Antibody recognition of a bacterial OB-fold protein

The target, a bacterial nucleic acid binding OB-fold protein of the tRNA/helicase type: MRSYSRWLLAAVLWVLASVAWAHHGWSAYDNQNELTLTGTVVSAVFEWPHAEVVIDTGEKQWRVVLAPPSRTRARGLLPEWVTEGATVTVVGYPHRVDEVELRAERIIVGDEAIELR

The starting antibody Fv: VH: QVQLPESGPRLVKPSETLSLTCSVSGESISNVDYVWTWIRQHPGKGLEWIGNIDSSRVTSYSPSLKTRLTISIDTSKNQFYLRLNSATAADTAVYYCARGREGEDDEFIPGVEFSVWGQGTTVTVSS VL: DIVMTQSPLSLPVTPGEPASISCRSSQSLLRSSENRFVDWYLQKPGQSPQLLIYLVSKRFSGVPDRFSGSGSGTYFTLKISRVEAEDVGVYYCMQVGPGTATFGQGTKVEIK

Co-folded model of the target and the binder:
């Protein structure tokens, strides 16, 4: 039964990987349609459960979901960089239903690219 | 194995400050993906969220308690704290600490789960 | 503030039969569903609460598949397809939103 322990470990790893993949594959965000948006900050909120910024791209306003405040700050995004009027670029995935919501994996302020994932 | 024991005085006099400590063991309170939470349960009643704090000291407070409430964190001691000023009999409850996080696999699907709870400590506010 | 209203508040059950608990939010959660979440918790007698369902419908690790969650907008449901004696306790829905979380009043499930 020595081979069972290797198969059980492999099966557990496969199940865990499948669950993770299914969660990502059932995402509310369209991860096959990455967007890069540049706009002017309208507002920003650093509150639980996730920091958010609203940006105006000239065509519409986007509600951009960042990481939780502690991760967003730890990755180097300072709240004062995203005050009203600042120009930012966000890279992320649009929500499948809410046409103005984007989950950002990256935000760029000046020369600083901040990874949020 | 993560544990969140609550500690502090079990009896508080009216008008005094209710103060509790949650000691986190089995992981770092500085983890940037977690939020550290206080929840209470009045005798014979349901759960009430009090508030939380993260490792960058961002707080969120229940609107009904906000004017009396302070939640703080000490990363060097791996502890977070509840302070509720001007205690009244209505603050008599079992107090829980809990760890919140985004769901296990939801880096792209923001979710919140309180999956780890303390055992609870009863605080009585009485003369 | 979002208020979560559970129904029923008391639910006597017979083992082997299905059970359903509803939770209604005072405001729609549809447009903010990714930043406003509904969880379900069970508090068994004498125990701390435990997570059953998060993100409206995702079963937490180790939770039996007889538990399922669903809903959107203002109306959310927890279903137990076949109640077992160990399922007794108080069930809570909880909404998480920007800067807040709100529990429902609880539904006491007991064997009749």
């Amino acid at each position: 039964m020595r081979s069972y322990s290797r198969w059980l470990l492999a099966a557990v790893l496969w199940v865990l990987a499948s669950v993770a993949w299914a969660h990502h594959g059932w995402s509310a965000y369209d991860n096959q349609n990455e967007l890069t948006l540049t706009g002017t900050v309208v507002s920003a909120v650093f509150e639980w459960p996730h920091a958010e910024v609203v940006i105006d791209t000239g065509e519409k306003q986007w509600r951009v979901v960042l990481a939780p405040p502690s991760r967003t700050r730890a990755r180097g995004l300072l709240p004062e960089w995203v005050t009203e009027g600042a120009t930012v670029t966000v890279v992320g995935y649009p929500h499948r239903v809410d046409e103005v919501e984007l989950r950002a994996e990256r935000i760029i302020v000046g020369d600083e690219a901040i990874e949020l994932r | 194995q993560v544990q969140l024991p609550e500690s502090g005085p079990r009896l508080v006099k009216p008008s005094e400050t209710l103060s509790l400590t949650c000691s986190v063991s089995g992981e770092s309170i500085s983890n940037v993906d977690y939020v550290w939470t206080w929840i209470r349960q009045h005798p014979g009643k349901g759960l009430e969220w009090i508030g939380n704090i993260d490792s960058s000291r961002v707080t969120s407070y229940s609107p009904s308690l906000k004017t009396r409430l302070t939640i703080s964190i000490d990363t060097s001691k791996n502890q977070f704290y509840l302070r509720l000023n001007s205690a009244t009999a209505a603050d008599t409850a079992v107090y829980y600490c809990a760890r919140g996080r985004e769901g296990e696999d939801d880096e792209f699907i923001p979710g919140v789960e309180f999956s780890v709870w303390g055992q609870g400590t009863t605080v009585t506010v009485s003369s | 503030d979002i208020v979560m209203t559970q129904s029923p508040l008391s639910l006597p059950v017979t083992p082997g039969e299905p059970a359903s608990i509803s939770c209604r939010s005072s405001q729609s959660l549809l447009r903010s569903s990714e930043n406003r979440f509904v969880d379900w918790y069970l508090q068994k007698p004498g125990q701390s609460p435990q997570l059953l369902i998060y993100l409206v419908s995702k079963r937490f690790s180790g939770v039996p598949d007889r538990f399922s969650g669903s809903g959107s907008g203002t109306y959310f449901t927890l279903k137990i397809s076949r109640v077992e004696a160990e399922d007794v306790g108080v069930y809570y829905c909880m909404q998480v939103g920007p800067g807040t979380a709100t529990f429902g009043q609880g539904t006491k499930v007991e064997i009749k």

Binder residues are marked HC (heavy chain) or LC (light chain) and numbered sequentially along each chain; unmarked residues belong to the target. All structures and effects on binding are informed guesses from computation, and none has been measured.

The site includes a loop bearing W48, P49 and H50, a stretch from P68 to A74 that turns helical, and strands bearing E52 and R103. At the start, W48 lies among HC V35, W49, N52, V112 and F114 and LC V96 and A101, and shares a backbone hydrogen bond with LC G99. HC V32 and D54 hydrogen-bond to S70, and HC D33 forms a salt bridge with R71.

1. Taken together, HC V35L and HC D105M give a variant predicted to bind less tightly than the starting design. Leucine rests against W48 as valine does, and HC 105 has no lasting contact as either residue. HC S60 gains a hydrogen bond to W48, but LC A101 leaves that tryptophan and HC S56 leaves S70. The longer leucine may disturb the fit around the ring. Neither replacement is kept.

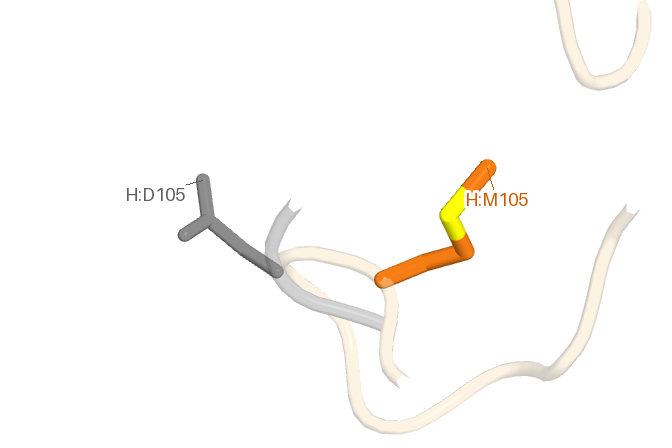
HC D105M, with the old binder laid onto the new pose, old side chain gray and new orange; target residues, blue in the close-ups, are too distant to appear. Throughout, dashed lines are the polar contacts of just the one model drawn; a bond that most other predictions lack is treated as absent in the text.

2. HC D33F with LC P98V is expected to render the binder less potent. Phenylalanine lies against R71 but cannot pair with its charge, and neighbouring HC V32 loses its backbone hydrogen bond to S70. The new LC valine meets E47, which proline only grazes, apparently too little to repay the polar losses. The starting design stands.

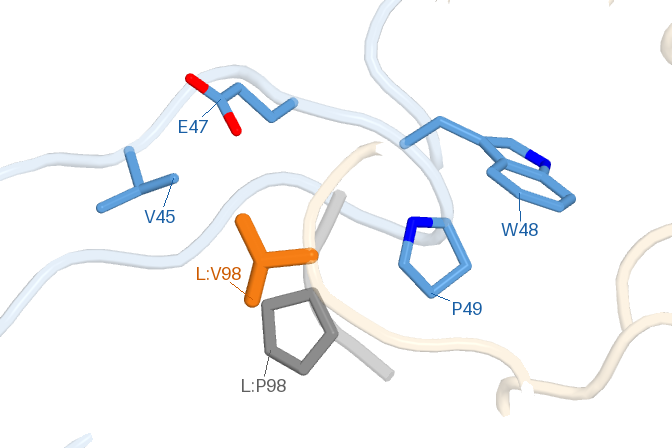
LC P98V beside V45, E47, W48 and P49.

3. The variant with LC F37Y and LC K58N is predicted to bind better. Tyrosine preserves the aromatic contact with P49 and adds a hydroxyl near H50, while LC 58 stays clear of the target. LC S32 now reaches H95, although LC R31 approaches the like charge of R63. The hydroxyl may suit this polar edge, but its share of the gain is not isolated. This becomes the best design so far.

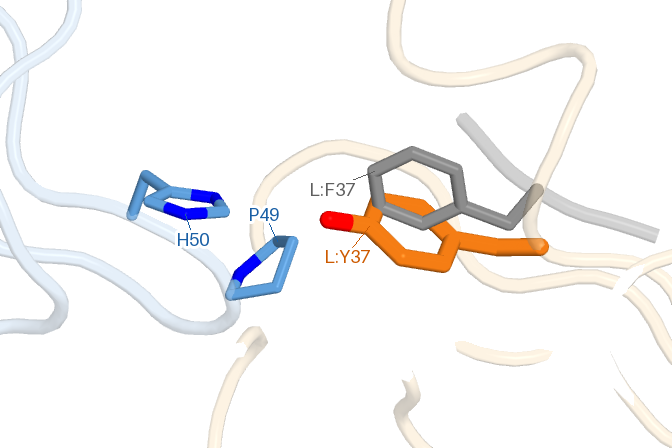
LC F37Y beside P49 and H50.

4. HC D33E, HC G103R and LC P98Y yield a binder that, in the model, grips far less firmly than the best design so far. Glutamate keeps the charge of HC D33, yet its salt bridge to R71 is gone, suggesting that reach matters too. The bulky arginine and tyrosine find no stable partners where glycine and proline brush the W48 loop. The pose moves, and HC E102 loses its hydrogen bond to the S70 backbone. All three are dropped.

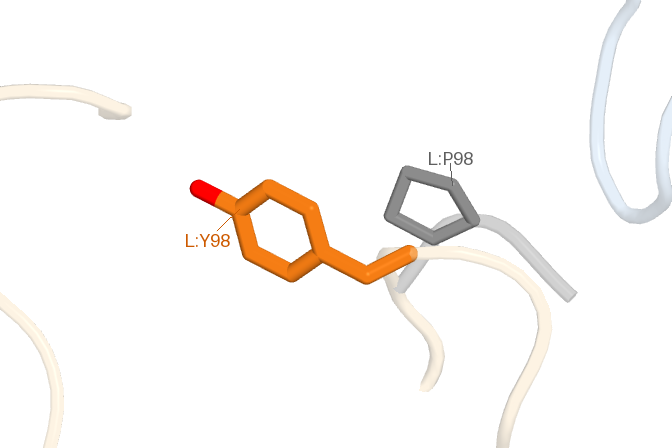
LC P98Y, with the old binder laid onto the new pose and no target residue near enough to draw.

5. In combination, HC E104D, HC F108P and HC V112P are predicted to bind far less tightly. Aspartate retains the salt bridge to R103 but gives up P68. HC P108 loses the phenylalanine's contact with R117, whereas HC P112 still meets W48 and adds P49. Removing an aromatic ring and constraining CDR-H3 with prolines are both plausible costs. The variant is set aside.

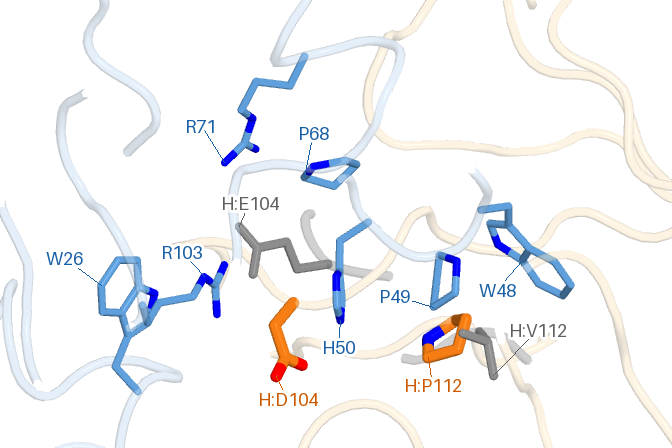
HC E104D and HC V112P, with target residues including W48, P49, P68 and R103.

6. HC D33E, HC E104Y and HC I109T render the binder less potent in the prediction. Glutamate again fails to bridge to R71, and tyrosine reduces the salt bridge with R103 to simple packing. HC 109 remains marginal. LC R36 gains a salt bridge with E101, but LC R31 loses one with E52, so the weakened charge pairing may explain the result. Nothing is carried forward.

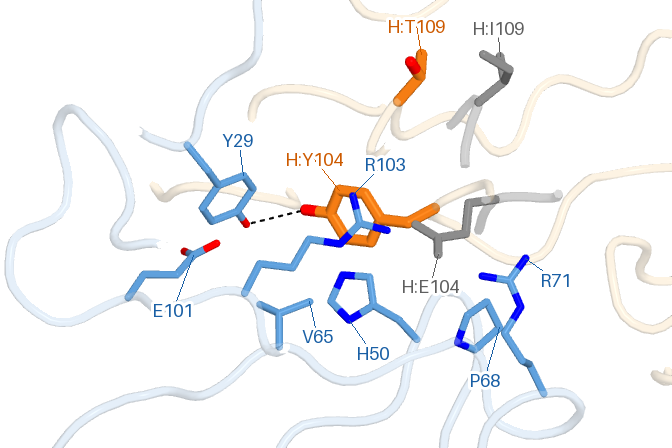
HC E104Y and HC I109T, with target residues including P68, R71, E101 and R103.

7. The variant with HC P110L and LC S32A is computed to bind worse. Leucine settles against G25, which proline scarcely reaches. Alanine keeps H95 but loses D98, and HC V58 parts from P69. These modest changes do not single out a cause, and the best design so far is unchanged.

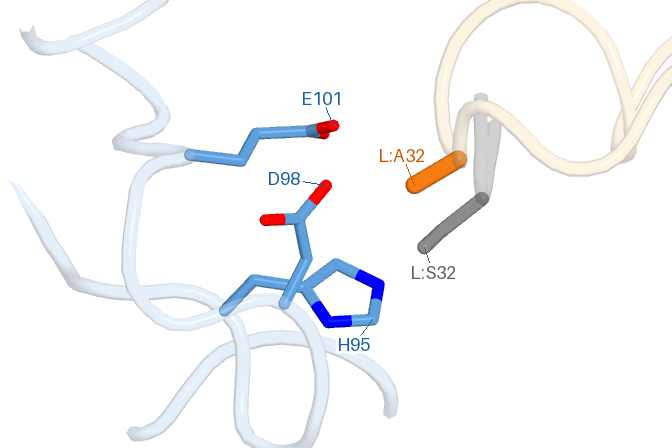
LC S32A beside H95, D98 and E101.

8. HC V35I, HC G103T and LC G99D yield a binder expected to grip far less firmly. No reliable pose emerges, so the new contacts cannot be read. All three positions previously lie near W48. LC G99 bonds to it backbone to backbone, and aspartate there could crowd the loop or repel E47, though either companion might contribute. The variant is discarded.

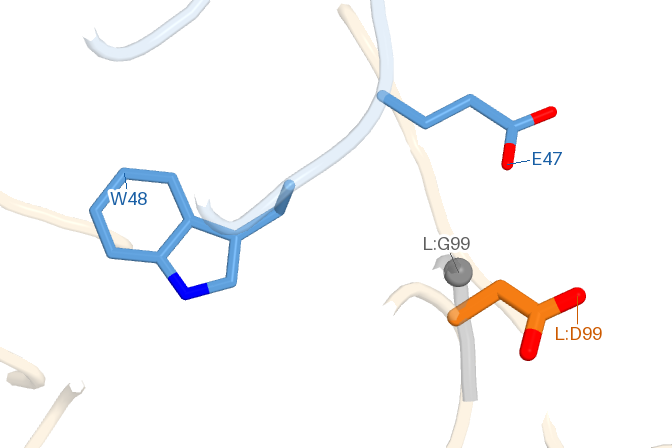
LC G99D beside E47 and W48.

9. Together, HC V58M, HC E102L and LC S32A give a variant predicted to bind more tightly. Methionine maintains the contact with P69. Leucine surrenders the glutamate's hydrogen bonds to S70 and lies against P49 and P68, whose nonpolar rings should suit it. LC A32 moves to E101. In the shifted pose, HC E107 bridges to R103 and its backbone bonds to R71, while the HC F108 backbone bonds to W26. The gain may lie in this reseating of CDR-H3, and all three replacements enter the best design so far.

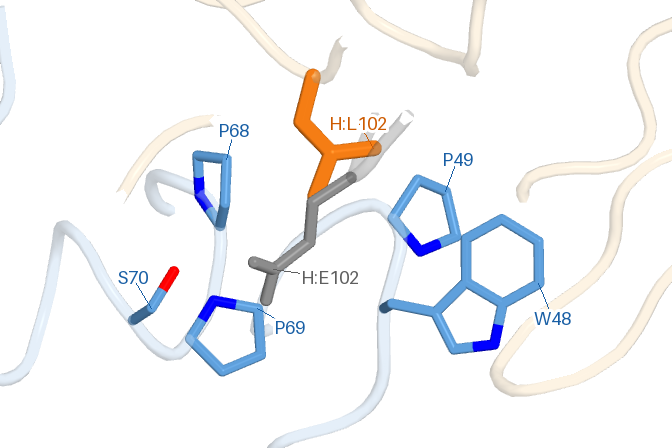
HC E102L with W48, P49, P68, P69 and S70.

10. HC S60H, HC G103D and LC T100E are predicted to render the binder far less potent, and its position on the target becomes uncertain. Beforehand, HC S60 hydrogen-bonds to E47 and W48, with LC T100 just brushing W48. A bulky histidine and an acid near E47 could both be unwelcome, and HC G103 may supply flexibility that CDR-H3 needs. None is retained.

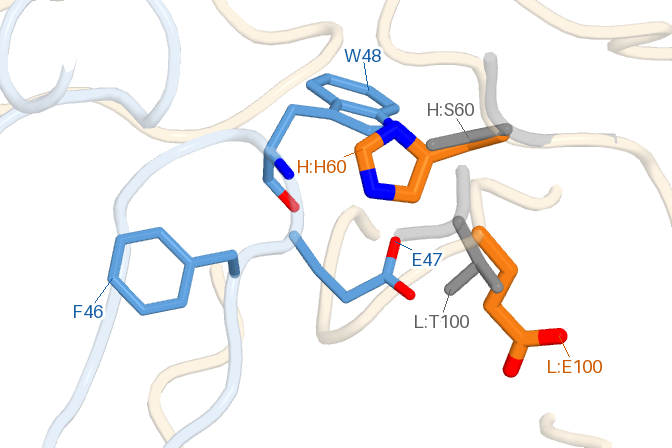
HC S60H and LC T100E beside F46, E47 and W48, with the variant laid onto the earlier pose.

11. The variant with HC V35M, HC L102I and LC G99V is modelled as binding far worse, again without a dependable pose. It alters the contacts with W48, P49 and P68 all at once. As in variant 8, a side chain at LC 99 accompanies the collapse, which suggests, without isolating it, a need for glycine there. The best design so far remains variant 9.

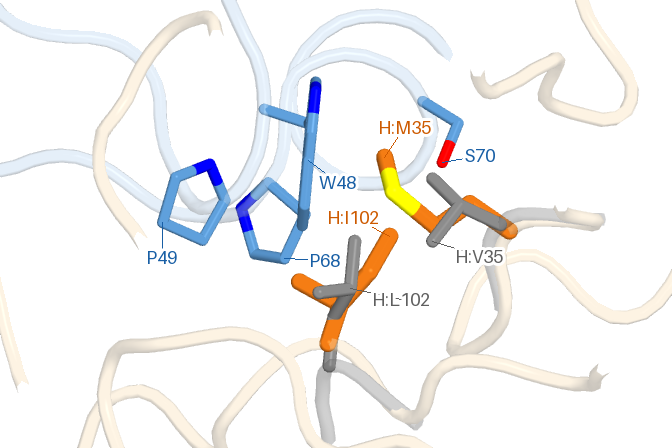
HC L102I and HC V35M with W48, P49, P68 and S70, the variant laid onto the earlier pose.

12. HC N52H with LC A32S yields a binder whose predicted grip is far less firm. Histidine still touches W48 but lacks the asparagine's hydrogen bond to it. HC F114 also leaves W48, and HC P110 loses its backbone bond to H50. The restored serine hydrogen-bonds to R63, D98 and E101, yet these peripheral gains seem unable to offset a disturbed W48 pocket. Both replacements are dropped.

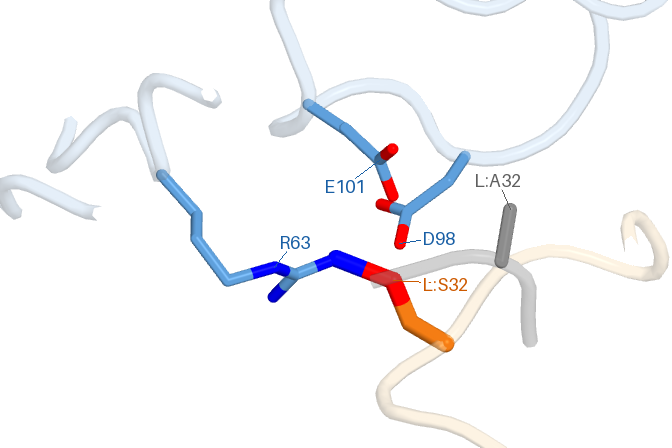
LC A32S with R63, D98 and E101, the old binder laid onto the new pose.

13. Combined, HC E104D, HC F108A and LC A32S are expected to bind far less tightly. Aspartate gains a salt bridge to R71, and serine a hydrogen bond to E101. Alanine, however, cannot cover W26, L66, A67 and P68 as phenylalanine does. The pose changes, and HC D105 and E107 lose their bonds to R71, the latter also its bridge to R103. The ring probably anchors CDR-H3, although variant 5, which also removes it, shares HC E104D. The variant is not kept.

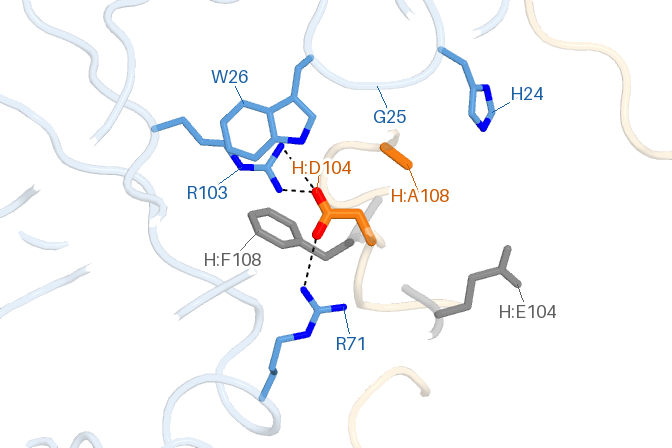
HC F108A and HC E104D with H24, G25, W26, R71 and R103, the old binder laid onto the new pose.

14. HC V35I, HC P110L and LC E34G render the binder more potent in the prediction. Isoleucine stays against W48, so it need not have caused the collapse of variant 8. Leucine trades W26 and a backbone bond to H50 for packing on G25 and R103. HC F108 likewise turns from W26 to R103, while HC E107 exchanges its R103 bridge for a hydrogen bond to W26. Glycine only grazes E52, but removes an acid from near it. HC P110L also appears in the weaker variant 7, so its value may depend on its surroundings. All three are kept.

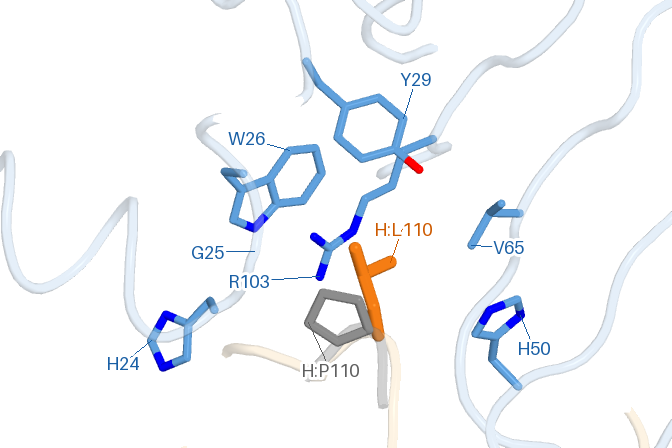
HC P110L, with target residues including G25, W26, H50 and R103.

Variant 14 is the best overall and is predicted to bind far better than the start. It carries HC V35I, V58M, E102L and P110L and LC S32A, E34G, F37Y and K58N.

The final design: VH: QVQLPESGPRLVKPSETLSLTCSVSGESISNVDYIWTWIRQHPGKGLEWIGNIDSSRMTSYSPSLKTRLTISIDTSKNQFYLRLNSATAADTAVYYCARGRLGEDDEFILGVEFSVWGQGTTVTVSS VL: DIVMTQSPLSLPVTPGEPASISCRSSQSLLRASGNRYVDWYLQKPGQSPQLLIYLVSNRFSGVPDRFSGSGSGTYFTLKISRVEAEDVGVYYCMQVGPGTATFGQGTKVEIK

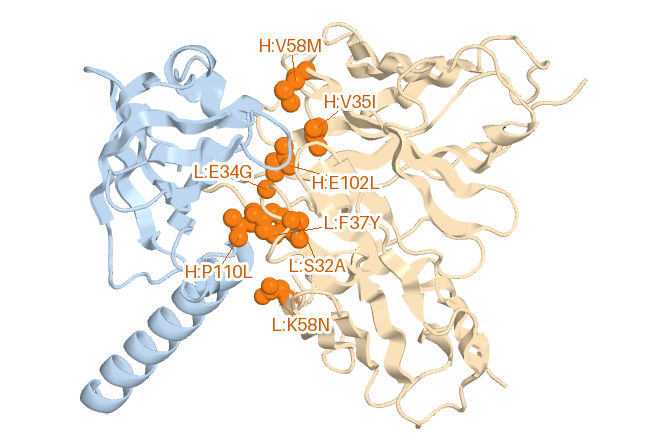
The final complex, target pale blue and binder pale orange, with side chains that differ from the start as orange spheres.

The predictions favor, above all, a close enclosure for W48: isoleucine or valine at HC 35, aromatic HC W49 and F114, compact HC V112 and LC V96 and A101, and hydrogen bonds from HC N52 and LC G99, with small HC S60 bonding to E47. The target's prolines suit nonpolar partners, HC L102 at P49 and P68 and HC M58 at P69. Tyrosine at LC 37 covers P49 and, in the final model, hydrogen-bonds to H50. An aromatic ring at HC 108 spans L66 to P68 and R103, with HC L110 alongside, while R71 is best met by the short acid of HC D33.

The predictions disfavor side chains at LC G99 and HC G103, histidine at HC 52 or 60, replacement of HC D33, loss of the HC F108 ring, and peripheral hydrogen bonds gained at the expense of central packing. Since every variant combines replacements, these preferences are inferences rather than isolated effects.